The target is the regulatory protein RecX from Alteromonadaceae.

Target sequence: MSDSNRKIITEAIIRMLARREHSVVEILRKLTLKGYDERECVPIVTELRETGVQSDARFAEAKIRSLQHRGVGPVRLKNELSQHDIDEDIINAAIAEADTDWFALALAAKEKKFGLALPEDVKQRQKQMQFLRYRGFTHSQIQYAINGE

Starting minibinder sequence: VSSDLSEGEQLAALFRSFNPAEKRRLIGNVADGAEYLRRRFPGSELLAEYAAAVEQLRRELEEEEEE

The predicted pose of the binder on its target:
Amino acid sequence: MSDSNRKIITEAIIRMLARREHSVVEILRKLTLKGYDERECVPIVTELRETGVQSDARFAEAKIRSLQHRGVGPVRLKNELSQHDIDEDIINAAIAEADTDWFALALAAKEKKFGLALPEDVKQRQKQMQFLRYRGFTHSQIQYAINGE
Amino acid sequence: VSSDLSEGEQLAALFRSFNPAEKRRLIGNVADGAEYLRRRFPGSELLAEYAAAVEQLRRELEEEEEE
């Protein structure tokens, strides 16, 4: 691979990282969609990771903040991060570092969608549970949100 | 087409959204890498802008800590 070609690919990656953090998987997918050869891209992305310019850990931290802002719970959040082929230890550390009050987040999501009132019947309760489960909250977080505690 | 901030300026703006501890950790790692890339590809205006923006953010963080 020529030094000129390595420069072009490096610049493309920096343009991505200048906008936000990216995972290795995300960078490679976007480069491939732009027509770059993955075999040429992998060593360059690896070098950028080793220098600290790219970081799956920072990507995970940034993604967690984005998903929390959108009312996404810990089960779905972890599943979405896992799609980026990120080490489970990195994902778990980023989740722990965020120190999110998942119960408060579940309550806020319920209140935003359904209002402050408790569900009046089984049908309303089941609808609220399904919504919060789809958002990725655990059973205990859902019970907390629906019961108003 | 250039109605936007430079890529370096965009990265600096992103980093300003983090709390001080996050900024210090991230900027330290990225600053060393950005300087490496600038020296590796000395003809790249983009990488020079990137390195300069990261260094400026590092200096701003140090000034905040001295208060």

All structures and binding outcomes described here are computational predictions, and none comes from an assay.

The first variant combines L46→R and L47→K in helix 3 of the binder, and it underperforms the reference, the starting design, by a wide margin in silico. In the reference, L46 lies against target E11, I14 and R15, and L47 against target T10 and I14. The variant has no reliable binding pose. Placing charges around the nonpolar I14 is a plausible cause, although the effects of the two mutations cannot be separated.

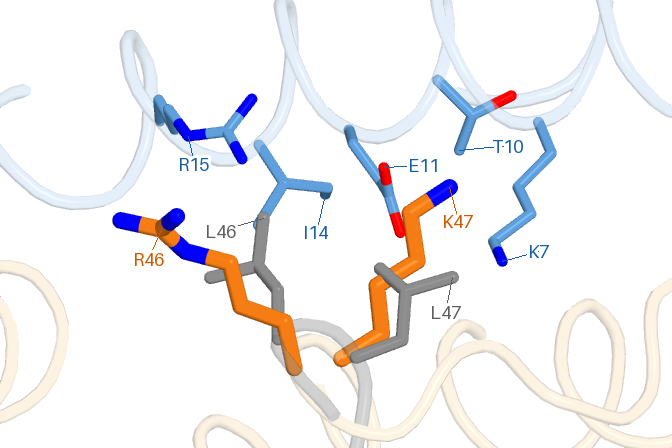
L46→R and L47→K are overlaid on the reference pose near target T10, E11, I14 and R15, with old side chains gray, new ones orange and target residues blue. Each close-up shows one of several predicted models, with close polar atoms joined by dashes; the discussion ignores those that don't recur across predictions.

Y50→N, also in helix 3, is predicted to impair binding severely. The tyrosine rests on target I14 and V53, and without it the binder finds no convincing placement. Asparagine is short and polar, so it probably cannot cover these hydrophobic side chains as the ring does.

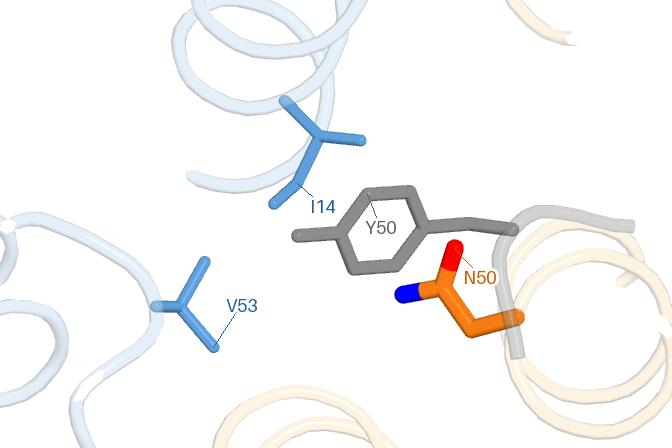
Y50→N is overlaid on the reference pose beside target I14 and V53.

With R25→E in helix 2, the design greatly underperforms in silico. The arginine only grazes target E61, yet reversing its charge leaves the pose uncertain. Repulsion between the glutamates may contribute, but so slight a contact does not fully explain the loss.

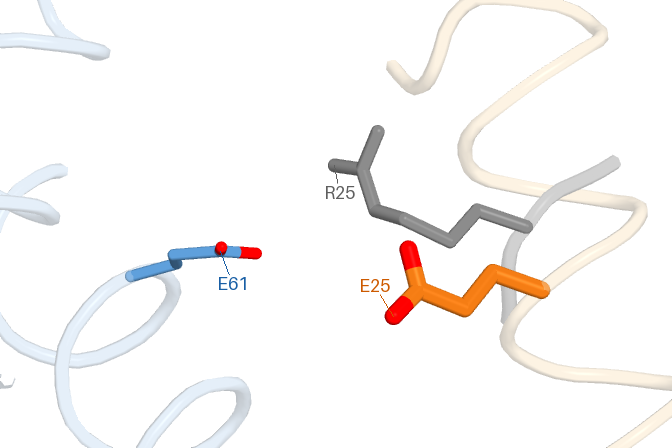
R25→E is overlaid on the reference pose near target E61.

L46→F leaves predicted binding essentially unchanged. Phenylalanine occupies the same patch as leucine, against target E11, I14 and R15. Elsewhere, binder L47 gains contact with target E11, while binder Y50 loses target V53. Position 46 appears to accept a larger hydrophobic group without profiting from it, and the starting design remains the reference.

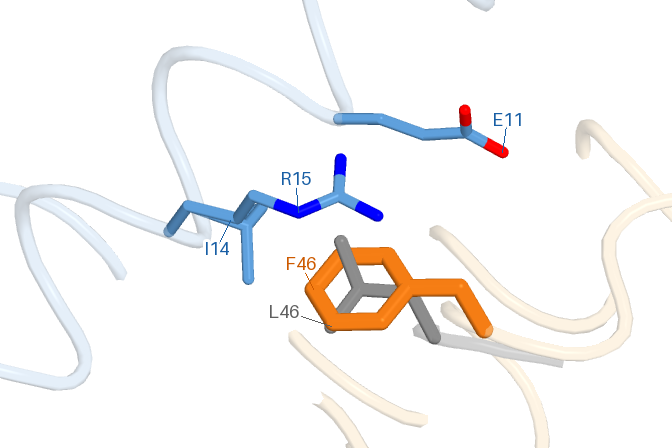
L46→F is shown with target E11, I14 and R15.

Pairing F18→D with L46→Y is predicted to impair binding greatly. F18, in the loop after binder helix 1, normally packs against target R65, while L46 sits on the E11, I14 and R15 patch. The variant yields no dependable complex. Either the charge in the loop or the tyrosine hydroxyl could be at fault, and this pair cannot distinguish them.

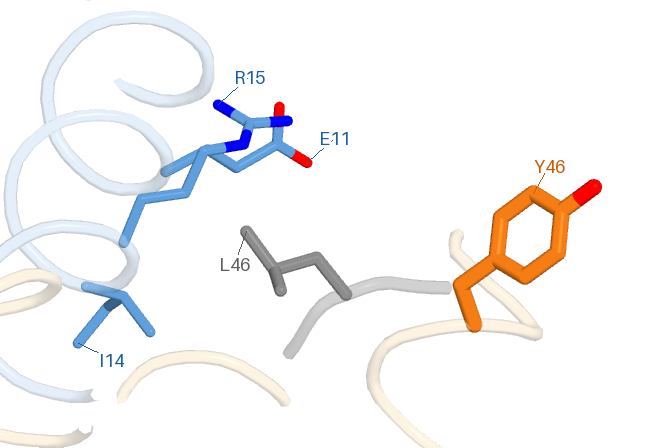
L46→Y is overlaid on the reference pose with target E11, I14 and R15.

F18→D alone also underperforms heavily in silico. The phenylalanine's contact with target R65 gives way to an unresolved pose. Aspartate might seem a natural partner for arginine, but the nonpolar bulk it removes may matter more, whether to the interface or to the shape of the loop. This mutation is enough to account for the previous loss, so the effect of L46→Y remains unknown.

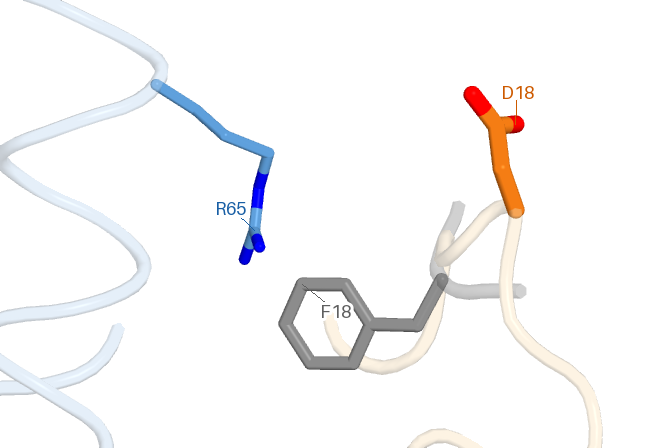
F18→D is overlaid on the reference pose next to target R65.

The substitution F18→L is predicted to impair binding, though less than aspartate does. Leucine keeps the position hydrophobic but removes the ring that lies against target R65, and again the binder cannot be placed with confidence. The milder loss suggests that nonpolar character helps here, with shape and surroundings also playing a part.

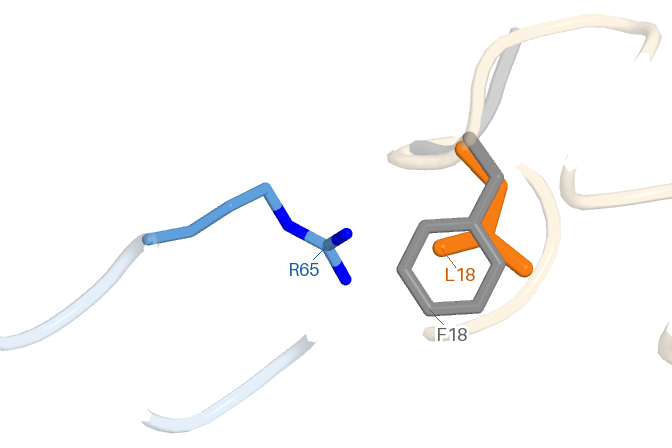
F18→L is shown with target R65.

A variant carrying N29→Y and Y50→W underperforms the reference sharply in silico. Binder N29, in helix 2, merely brushes target T51, whereas Y50 covers target I14 and V53. Both replacements are larger, and no trustworthy pose emerges. Crowding is a reasonable inference, but it cannot be assigned to either position.

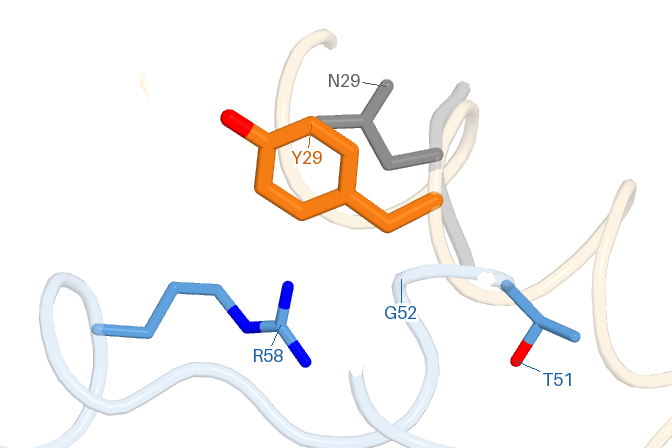
N29→Y is overlaid on the reference pose near target T51, G52 and R58.

For R25→Q together with L37→H, both in helix 2, the prediction is a large impairment of binding. The first mutation removes a positive charge near target E61, and the second puts a polar ring where leucine meets target L48 and V53. The complex becomes poorly defined. Histidine is a doubtful match for that hydrophobic surface, although losing R25 could also be responsible.

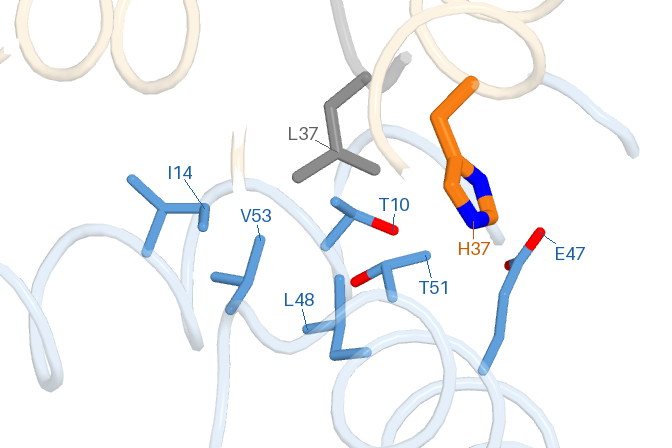
L37→H is overlaid on the reference pose among target T10, I14, L48 and V53.

The combination of F18→I and E22→K outperforms the reference in silico. Previously, F18 packs against target R65, and E22, in helix 2, forms a salt bridge with the same arginine. Now I18 makes only glancing contact with target E21, E61 and R65, while K22 forms salt bridges with target E61 and E97 and also lies against E97. Engaging these acidic residues may more than repay the contacts given up at R65, but neither mutation is tested alone. Both are carried forward in the new reference.

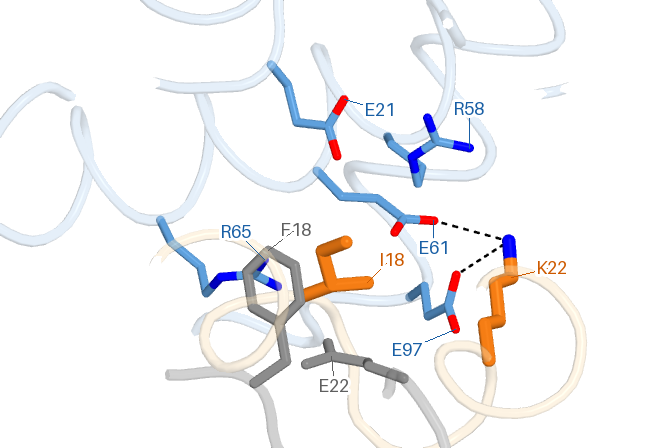
F18→I and E22→K are shown with target E21, R58, E61, R65 and E97.

F41→Y, in the loop after helix 2, has no appreciable effect on predicted binding. Either ring sits against target R6, K7 and T10, where the long basic side chains offer nonpolar stems to lean on. The added hydroxyl apparently contributes little, and F41 is retained.

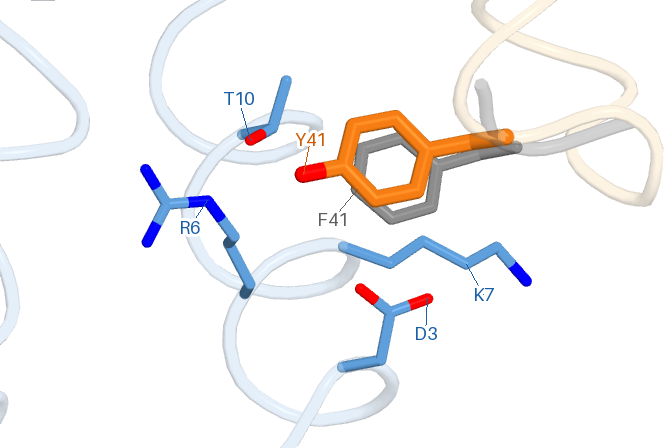
F41→Y is shown with target D3, R6, K7 and T10.

In helix 1, L11→F performs on a par with the reference in silico. In the current reference, L11 makes a hydrogen bond from its backbone to the backbone of target A18, whereas F11 packs against that alanine. The exchange suggests that a larger hydrophobic side chain offers no net advantage here, and it is not adopted.

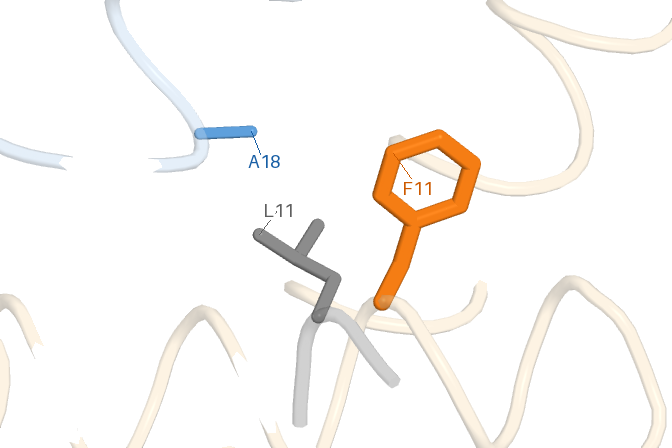
L11→F is shown near target A18, with the old binder overlaid on the new pose.

R40→L, in helix 2, is predicted to impair binding. The arginine forms a salt bridge with target D3 while sitting close to the similarly charged target R6. Leucine removes both the attraction and the possible repulsion, leaving only a faint contact with R6. The salt bridge thus seems to be worth more than the nearby positive charge costs.

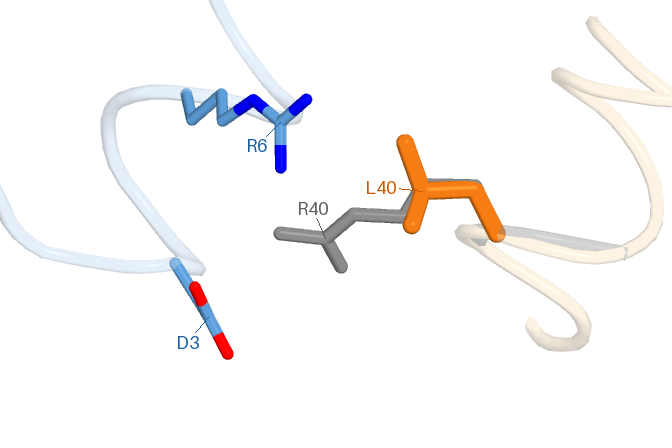
R40→L is shown with target D3 and R6.

With F15→Y in helix 1, predicted binding stays about level. Phenylalanine lies against target R58, whereas tyrosine makes hydrogen bonds to target E21 and R58. Polar groups must give up water to bond with each other, which may explain why the new bonds bring no clear gain. The reference keeps F15.

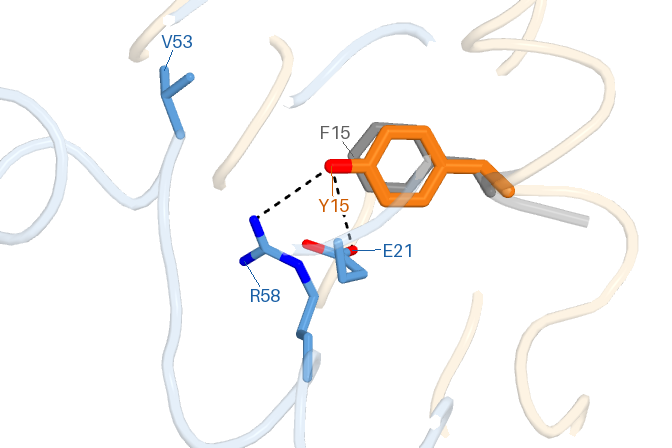
F15→Y is shown with target E21, V53 and R58.

L11→R is predicted to improve binding. The backbone hydrogen bond to target A18 is lost, the arginine has no persistent target partner, and the pose shifts. Binder N29 gains a hydrogen bond to target E21, binder Y36 meets target T10, and binder R25 comes near the positive charge of target R58. Meanwhile, binder K22 loses its salt bridge with target E61, and binder L26 and L37 leave target R58 and T10, respectively. The benefit may come from this repositioning, since no contact of R11 explains it. This variant becomes the reference.

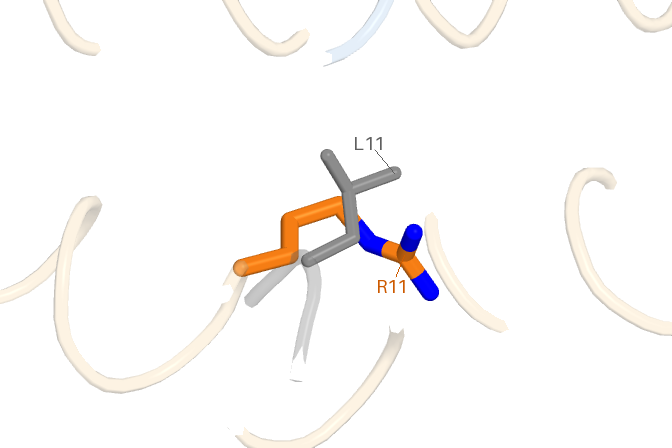
L11→R is shown with the old binder overlaid on the new pose and no target residue near enough to draw.

Introducing D32→R in helix 2 gives a variant that outperforms the reference in silico. The aspartate scarcely reaches target G52 and V53. The longer arginine forms a salt bridge with target E21 and lies along target R58, despite their shared charge. Binder N29 trades its hydrogen bond to E21 for packing against target A18, binder R25 moves from target R58 to rest against R65, and binder Y36 loses contact with target T51. The new salt bridge and added packing probably outweigh the repulsion, and the mutation is kept.

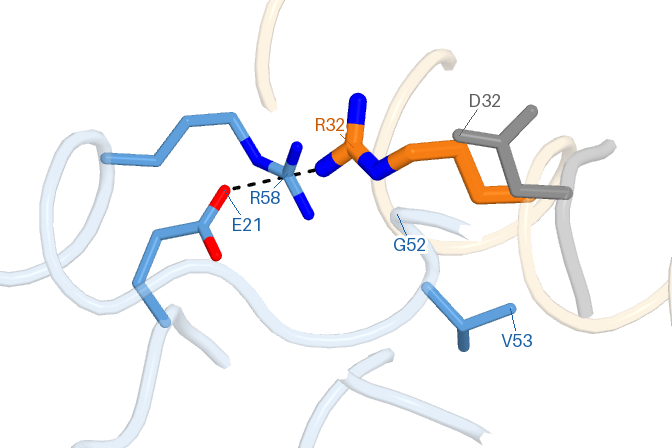
D32→R is shown with target E21, G52, V53 and R58.

The best design overall carries L11→R, F18→I, E22→K and D32→R. It far outperforms the starting design in silico, and its interface is predicted with confidence.

Final sequence: VSSDLSEGEQRAALFRSINPAKKRRLIGNVARGAEYLRRRFPGSELLAEYAAAVEQLRRELEEEEEE

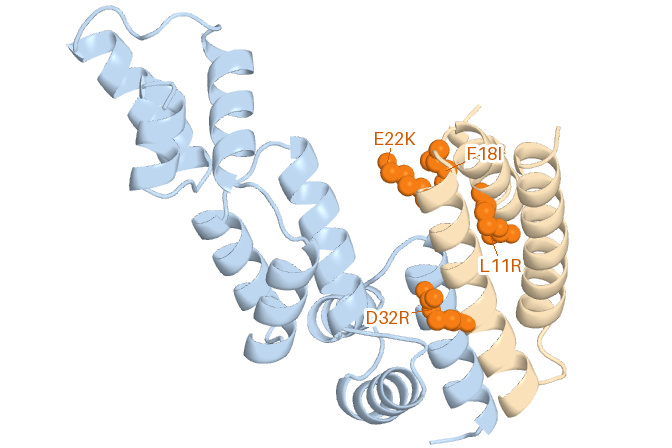
The final complex is shown with the target pale blue, the binder pale orange and the side chains that differ from the start as orange spheres.

Against RecX, the predictions favor a hydrophobic center bordered by well-placed charges. In the final model, binder L37 and Y50 cover target I14, with Y50 and N29 also meeting target A18. Binder Y36 spans target T10, E47, L48 and V53 and forms a hydrogen bond to E47. Position 46, against target E11 and R15, accepts leucine or phenylalanine, and position 41, against target R6, K7 and T10, accepts phenylalanine or tyrosine.

Around this center, the modelled interface favors arginine at binder positions 32 and 40, paired with target E21 and D3, even though each lies near a target arginine. Binder E7 pairs with target R15, and binder S44 bonds to target E11, although neither is varied here. Arginine at 11 and the I18 and K22 pair improve predicted binding along the way without being principal contacts in the final model.

The predictions argue against asparagine at binder position 50, glutamate at 25, leucine at 40, and aspartate or leucine at 18. They also caution against polar or charged residues at 37, 46 and 47 and extra bulk at 29 and 50, though that evidence comes only from paired mutations.